An exposed beta strand is an awkward thing to grip. Its backbone offers hydrogen bonds only to a partner in the right geometry, and at this site, on a bacterial GIY-YIG domain-containing protein, the surrounding side chains mix greasy patches with acidic groups that are costly to pull out of water. Our binder, a nanobody, has to cope with both.

The target: MKEGYVYILANSKRTVLYTGVTSDLLQRVFDHKKGQGCEFSKKYNTYYLMYYDIHQTMYEAITREKQIKKWNREWKVNLIRSINPTMKDFWNEILPDGRMHF

The starting nanobody: EVQLLESGGGEVQPGGSLRLSCAASGFTLSDYFMSWYRQAPGKQREWVSTITTSGKTLYAESVKGRFTISRDNAKNTLYLQMSSLRAEDTAVYYCARLSKSGGVRGPEGVDVWGQGTLVTVKP

Folding the sequences together gives this model.
Amino acid sequence: MKEGYVYILANSKRTVLYTGVTSDLLQRVFDHKKGQGCEFSKKYNTYYLMYYDIHQTMYEAITREKQIKKWNREWKVNLIRSINPTMKDFWNEILPDGRMHF
Amino acid sequence: EVQLLESGGGEVQPGGSLRLSCAASGFTLSDYFMSWYRQAPGKQREWVSTITTSGKTLYAESVKGRFTISRDNAKNTLYLQMSSLRAEDTAVYYCARLSKSGGVRGPEGVDVWGQGTLVTVKP
């Protein structure tokens, strides 16, 4: 069974949030940062990683992602702040050596 | 019968090292996310580290760089190597199997707990 990641991105001012799911968090967030992730992220510049969690299957990750997508902003911000109280970009925390190799 | 049995706790001086072991029975350890938690006297149980089924490792910020989670699939055993121990690391340490329905964050995702092993860091 393949592990699944649920994640939340924000724009630079943290006013717009995007919830997603992936089997490869590092590659997926990198794609978003390059403007190649999805139309929403490209339109609203949601490139900064606010939150992620790991589920043992993609099914469980998708189920969680669907739950979070239905939440209002306050609930999403509360979830983010439970592990990221300053709403810093977690990108450098998930890199093996602090950068992506091409 | 699913069981987790911790061992390796004891007293140690500040800056010292200990290795905790968790023998799993009744299931294949590598099929589950496995975690260590700890609980200091009068505190809530807190997450320490997780190893995923693919072998990725995660650590609480307070232990990162000092603790290493690993497993030996042939022995069905989970390990926590602790080094540079501090007084604030004093706690009962618990081995935990994570439910396949929950995420890594928080203890509500745990479906099997061990009984715990005490680690005391003394001056």
């Amino acid at each position: 069974m393949k592990e699944g990641y649920v994640y939340i991105l924000a724009n630079s001012k943290r006013t717009v949030l995007y919830t997603g799911v992936t089997s490869d968090l590092l590659q997926r967030v990198f794609d978003h940062k390059k403007g190649q992730g999805c139309e929403f992220s490209k339109k609203y510049n949601t490139y900064y990683l606010m939150y992620y969690d790991i589920h043992q299957t993609m099914y469980e990750a998708i189920t969680r992602e669907k739950q979070i997508k239905k939440w209002n902003r306050e609930w999403k911000v509360n979830l983010i702040r439970s592990i990221n109280p300053t709403m810093k970009d977690f990108w450098n925390e998930i890199l093996p050596d602090g950068r992506m190799h091409f | 019968e699913v069981q987790l049995l911790e061992s390796g706790g004891g007293e140690v001086q500040p800056g010292g090292s200990l290795r905790l072991s968790c023998a799993a029975s009744g299931f294949t350890l590598s099929d589950y996310f496995m975690s260590w938690y700890r609980q200091a006297p009068g505190k809530q149980r807190e997450w320490v580290s997780t190893i995923t089924t693919s072998g990725k490792t995660l650590y609480a910020e307070s232990v990162k760089g000092r603790f290493t989670i690993s497993r030996d699939n042939a022995k069905n055993t989970l390990y926590l190597q602790m080094s540079s121990l501090r007084a604030e690391d004093t706690a009962v340490y618990y081995c935990a199997r994570l439910s396949k329905s929950g995420g890594v964050r928080g203890p509500e995702g745990v479906d099997v707990w061990g009984q715990g092993t005490l680690v005391t860091v003394k001056p």

Numbering runs sequentially along each chain, with no antibody scheme applied. At the start, the nanobody's CDR3 loop follows target residues Y52 to Q56, CDR2 gathers around target E3, and the framework lies near target E93.

Each trial makes one or two swaps in the running best. Nobody has measured binding here: every structure and outcome is a computed prediction.

## Trial 1: position 32

Problem: Is this binder improved by swapping Y to G at position 32, in CDR1?

Solution: It appears so, by a large predicted margin. Tyrosine and glycine alike only graze target Q56. Elsewhere, framework residues E61 and K64 gain contacts with target E93, while binder F33, T52 and T53 lose contacts with target E3. Removing the ring may let the nanobody settle differently. This becomes the running best.

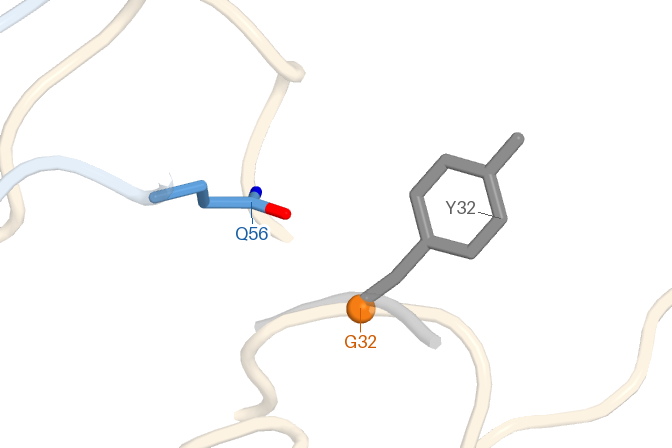
Y to G at position 32 beside target Q56, with the old side chain gray, the new one orange and target residues blue. Throughout, dashed lines are the polar contacts of just the one model drawn; the text goes by what most predictions agree on, which may be fewer bonds.

## Trial 2: positions 99 and 103

Problem: How would S to H at position 99 and G to Q at position 103, both in CDR3, change the interaction with the target?

Solution: It would weaken it greatly, the prediction says. Histidine keeps serine's backbone hydrogen bond to target Q56. Glutamine hydrogen bonds to target R64, where glycine only brushes the strand, but binder S101 loses its backbone bond to target H55. The loop may be crowded, though neither swap can be singled out.

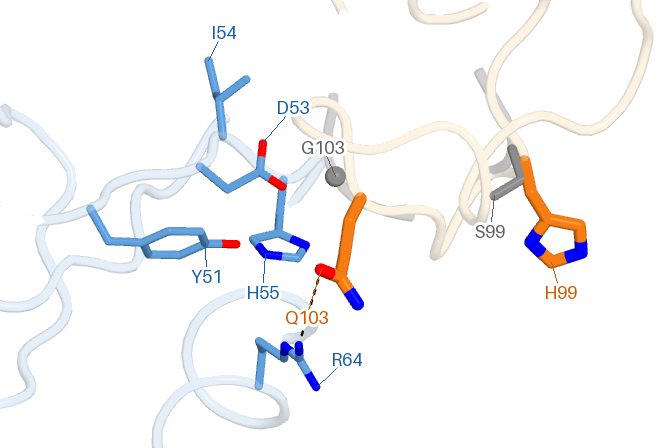
G to Q at position 103 and S to H at position 99, with target D53, H55 and R64.

## Trial 3: position 105

Problem: Is R to M at position 105, in CDR3, likely to strengthen binding?

Solution: No, it is predicted to weaken it. Like arginine, methionine rests against target Y52, D53 and I83 and makes a backbone bond to D53. It cannot make arginine's salt bridge to target E93, which suggests that the charged tip matters.

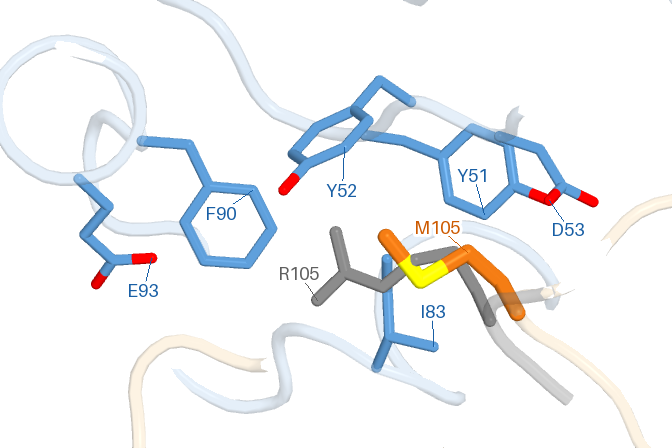
R to M at position 105, with target Y52, D53, I83 and E93.

## Trial 4: positions 59 and 98

Problem: Is this binder improved by Y to R at position 59, in CDR2, plus L to T at position 98, in CDR3?

Solution: It appears so, and the computed gain is large. Threonine makes a backbone hydrogen bond to target Q56, which leucine hardly reaches in the running best. Binder F33 and T52 also regain target E3. Position 59 only skims target Y52 and E93 either way, although a positive charge may suit this acidic neighborhood. The credit cannot be divided, and both swaps join the running best.

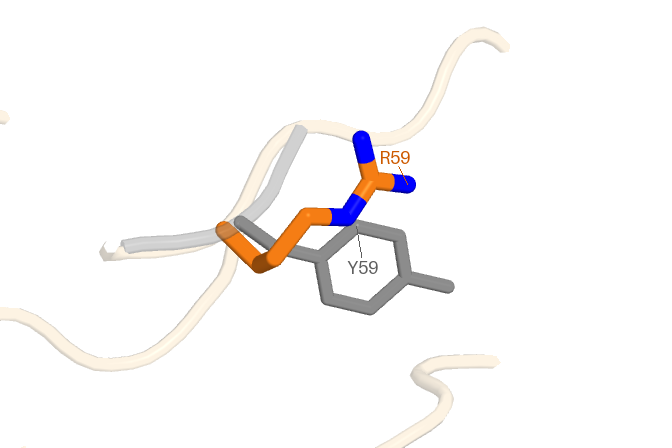
Y to R at position 59, with no target residue close enough to draw.

## Trial 5: positions 56 and 105

Problem: How would K to R at position 56, in CDR2, and R to F at position 105 change the interaction?

Solution: They would sharply weaken the modelled binding. Position 56 keeps its bonds to target E3 and Y5 and adds packing against target F102. Phenylalanine preserves the packing at 105 but drops the hydrogen bond to target Y52 and the salt bridge to E93. That makes it the likelier culprit, though the pair cannot prove it.

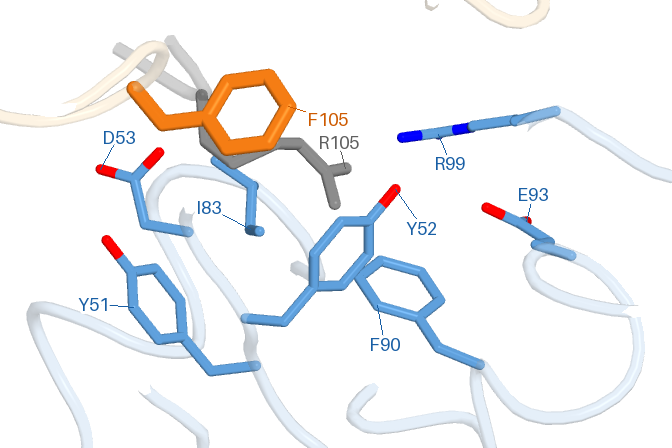
R to F at position 105, with target Y52, I83, E93 and R99.

## Trial 6: position 105

Problem: Is R to F at position 105 likely to strengthen binding on its own?

Solution: No, predicted binding is far weaker. The ring still lies against target Y52, D53 and I83, but arginine's bonds to Y52 and E93 disappear, and binder E61 loses bonds to target K88 and E93. Packing alone seems insufficient here.

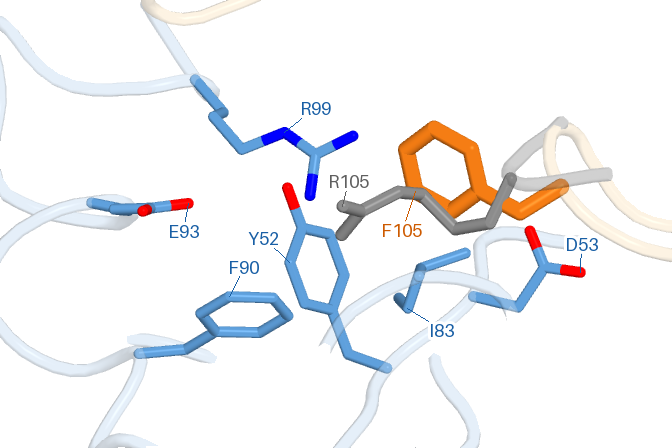
R to F at position 105, among target Y52, D53, I83 and E93.

## Trial 7: position 33

Problem: Is this binder improved by F to Y at position 33, in CDR1?

Solution: It appears not; the prediction hardly moves. Phenylalanine touches target E3, I54, H55 and Q56, while the more polar tyrosine keeps only I54 and Q56. Binder T52 and S54 also lose hydrogen bonds to target E3, so some of those contacts look dispensable. Phenylalanine stays.

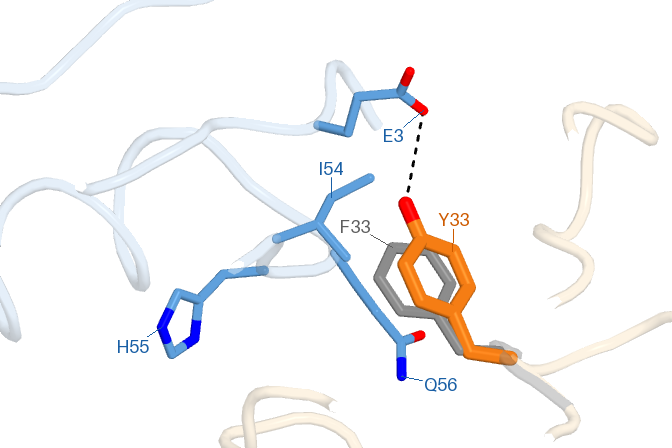
F to Y at position 33, with target E3, I54, H55 and Q56.

## Trial 8: positions 52 and 100

Problem: How would T to N at position 52, in CDR2, and K to L at position 100, in CDR3, change the interaction?

Solution: They are expected to weaken it substantially. Asparagine bonds to and touches target E3 as threonine does, and position 100 stays at the fringe of target Q56 and E60. Elsewhere, binder S54, K56 and G102 lose hydrogen bonds to target E3, Y5 and H55, respectively. The swapped residues' own contacts do not explain the drop.

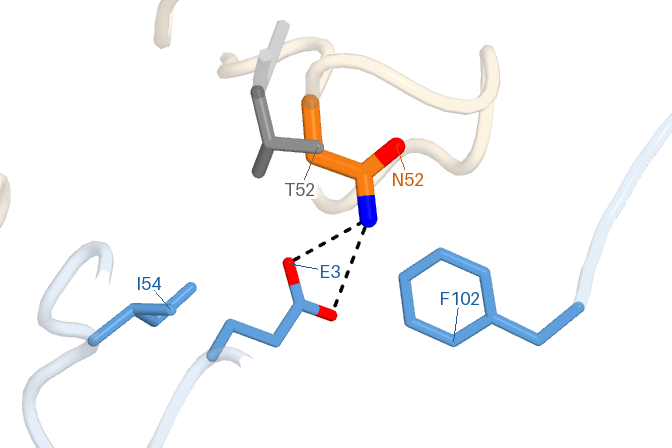
T to N at position 52, with target E3, I54 and F102.

## Trial 9: positions 100 and 105

Problem: Are K to S at position 100 and R to Y at position 105 likely to strengthen binding?

Solution: No, the computed result is far worse. Serine, like lysine, scarcely meets the target. Tyrosine packs against target D53 and I83 but gives up arginine's contacts with Y52, its backbone bond to D53 and its salt bridge to E93. Suspicion falls on 105, though this trial does not isolate it.

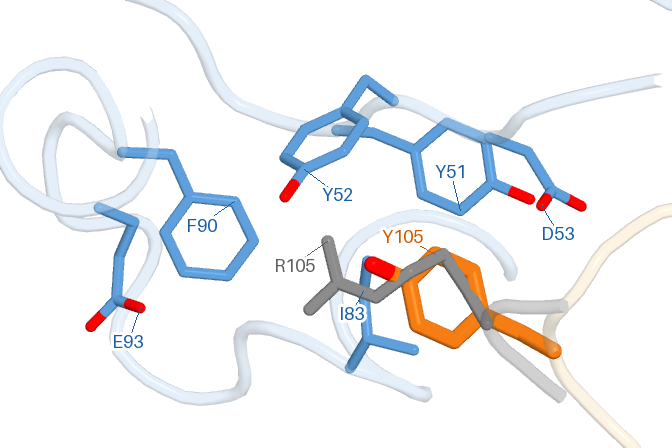
R to Y at position 105, with target Y52, D53, I83 and E93.

## Trial 10: positions 59 and 105

Problem: Is this binder improved by R to Y at position 59 together with R to F at position 105?

Solution: It appears not; predicted binding worsens greatly. The restored tyrosine finds no lasting contact, and phenylalanine again lacks the polar bonds to target Y52 and E93. Since phenylalanine alone causes a large drop, we learn little about position 59.

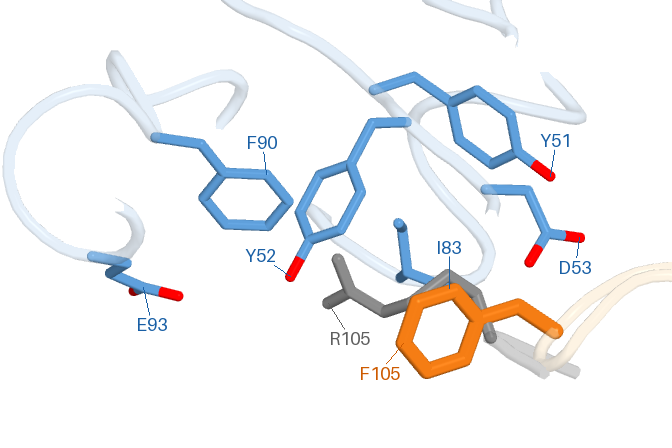
R to F at position 105, with target Y52, I83, F90 and E93.

## Trial 11: position 103

Problem: How would G to R at position 103 change the interaction?

Solution: It would weaken it severely in the model. Unlike glycine, arginine presses against target D53, H55 and R64, bringing its positive charge close to that of R64. Binder T98 loses its backbone bond to target Q56, and S101 and G102 lose theirs to target H55. Bulk and repulsion plausibly pry the loop away.

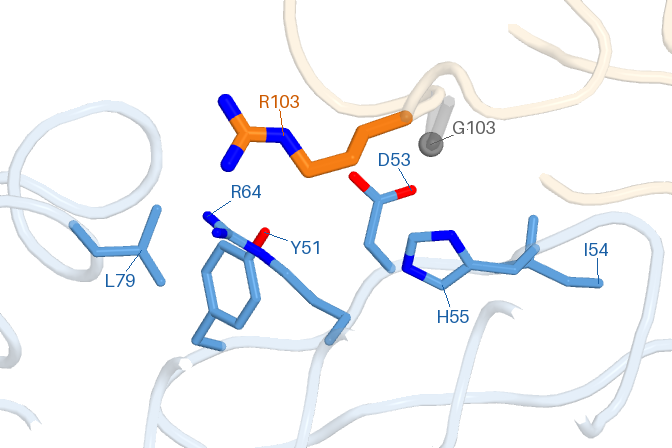
G to R at position 103, with target D53, H55 and R64.

## Trial 12: position 56

Problem: Is K to R at position 56 likely to strengthen binding by itself?

Solution: No, it is predicted to be neutral, and lysine stays. Either positive side chain supplies a salt bridge to target E3 and a hydrogen bond to Y5. This supports phenylalanine as the trouble in trial 5.

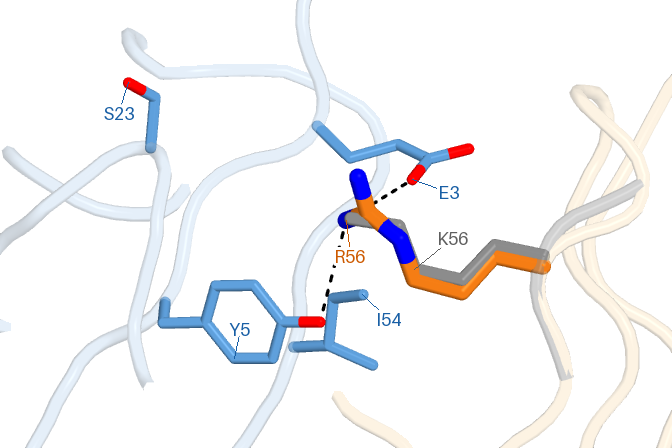
K to R at position 56, with target E3 and Y5.

## Trial 13: positions 54 and 99

Problem: Is this binder improved by S to G at position 54, in CDR2, and S to D at position 99?

Solution: It appears not; computed binding is about the same, and neither swap is kept. Glycine gives up serine's hydrogen bonds to target E3, again suggesting slack there. Aspartate retains the bond to target Q56, a backbone contact that needs no serine hydroxyl.

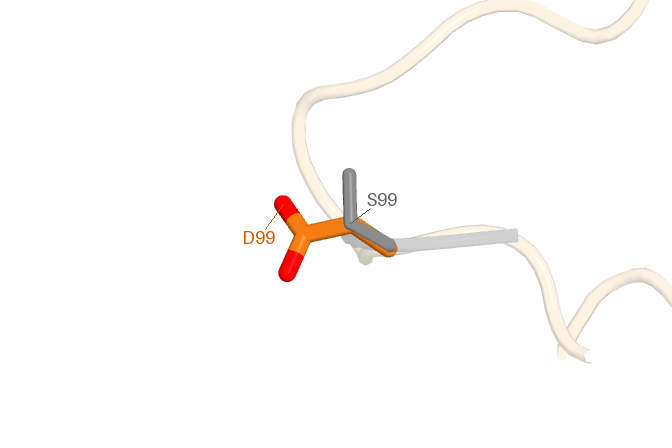
S to D at position 99, with no target residue near enough to show.

## Trial 14: position 58

Problem: How would L to D at position 58, in CDR2, change the interaction?

Solution: It would leave predicted binding far weaker. Leucine sits against target I54, one greasy side chain on another. Aspartate still touches I54 and even adds a hydrogen bond to target Y52. The likely cost is stripping water from a charge beside a hydrophobic residue, on an already acidic surface.

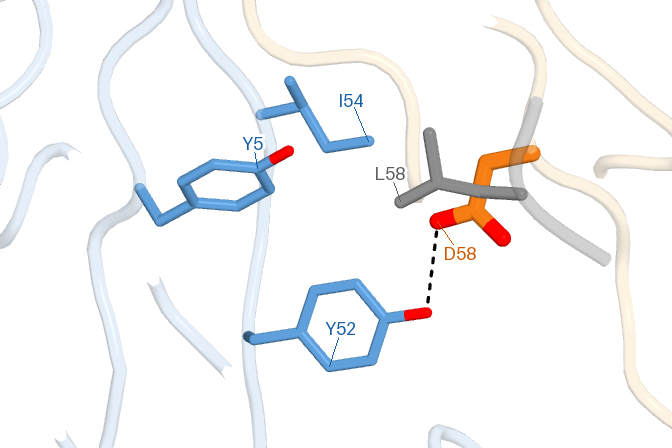
L to D at position 58, with target Y5, Y52 and I54.

## Trial 15: position 100

Problem: Is K to S at position 100, alone, likely to strengthen binding?

Solution: No, it is probably neutral by this prediction, and is not kept. Both residues only brush target Q56 and E60. That points to tyrosine at 105 as the main problem in trial 9.

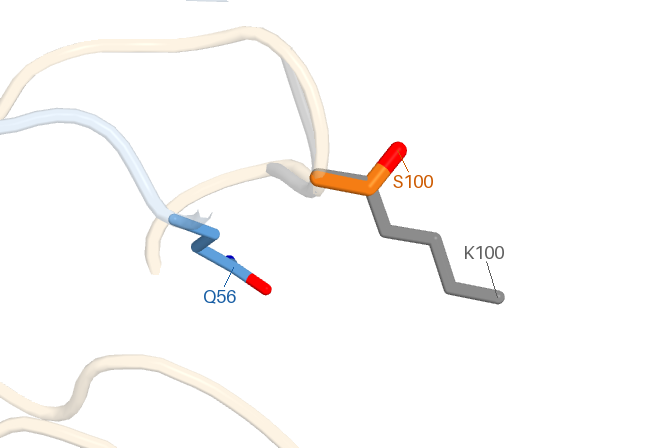
K to S at position 100, beside target Q56.

## Trial 16: position 101

Problem: Is this binder improved by S to N at position 101, in CDR3?

Solution: It appears not; modelled binding barely changes, so serine stays. Asparagine trades a backbone bond to target H55 for packing against target E60. Either the two balance, or that bond alone matters little.

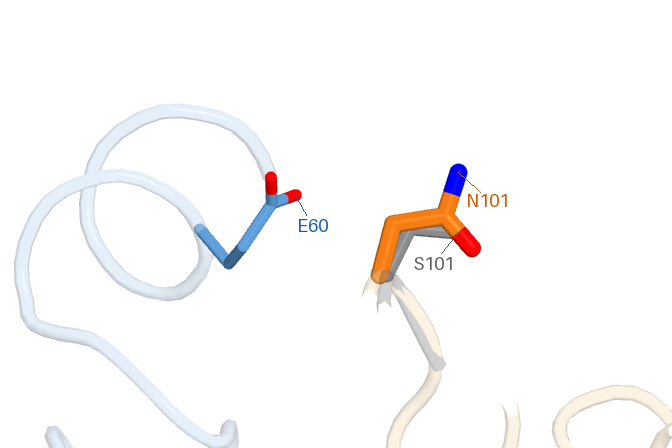
S to N at position 101, beside target E60.

## Trial 17: position 103

Problem: How would G to K at position 103 change the interaction?

Solution: It is expected to weaken it greatly. Lysine leans on target D53 but approaches the like charge of target R64, and binder S101 and G102 lose their backbone bonds to target H55. The design with neutral glutamine also fares badly, albeit with a second swap, so glycine's small size or flexibility may matter as well as charge.

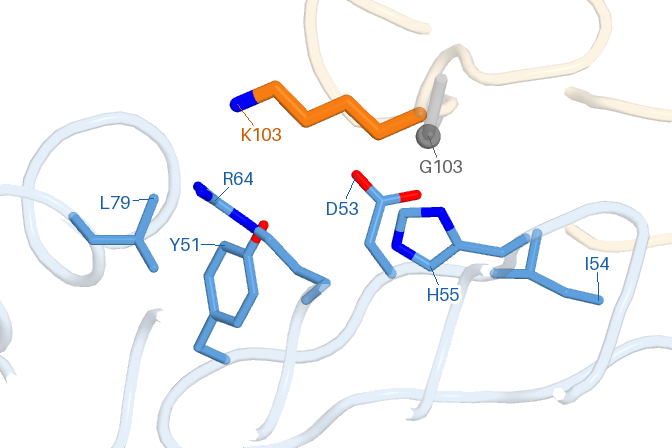
G to K at position 103, with target D53, H55 and R64.

## Trial 18: position 54

Problem: Is S to K at position 54 likely to strengthen binding?

Solution: No, the predicted effect is about neutral. Serine's hydrogen bonds to target E3 give way to one from lysine to the backbone of target M1. The position seems tolerant, and the running best stands.

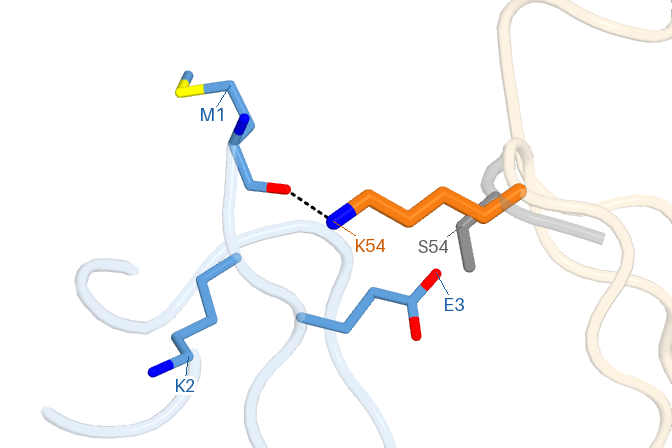
S to K at position 54, with target M1, K2 and E3.

## What this target wants

The best design comes from trial 4 and is predicted to bind far better than the start, with a confidently modelled interface. It carries Y to G at position 32, Y to R at position 59 and L to T at position 98.

Its sequence: EVQLLESGGGEVQPGGSLRLSCAASGFTLSDGFMSWYRQAPGKQREWVSTITTSGKTLRAESVKGRFTISRDNAKNTLYLQMSSLRAEDTAVYYCARTSKSGGVRGPEGVDVWGQGTLVTVKP

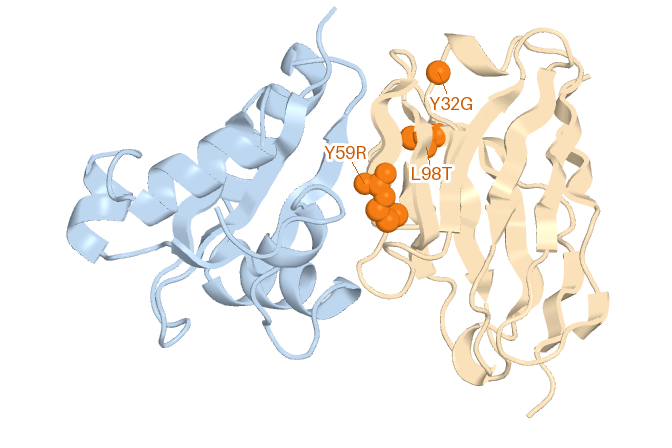
The whole final complex, with the target pale blue, the binder pale orange and side chains that differ from the start as orange spheres.

The predictions favor a CDR3 that lies close along target D53 to Q56, held by backbone hydrogen bonds from binder positions 98, 99, 101, 102, 104 and 105. They favor glycine at 103, where the loop seems to have little room, and arginine at 105, which packs against target Y52, D53 and I83 while pairing with E93. Outside that loop, they favor hydrophobic leucine at 58 against target I54 and glycine at 32. Arginine at 59 and threonine at 98 are supported only as a pair.

There is more freedom at binder positions 54 and 101, and room for serine at 100, either F or Y at 33, and either K or R at 56. The choices to avoid are uncharged replacements at 105, long or positive side chains at 103, aspartate at 58, and asparagine at 52 combined with leucine at 100.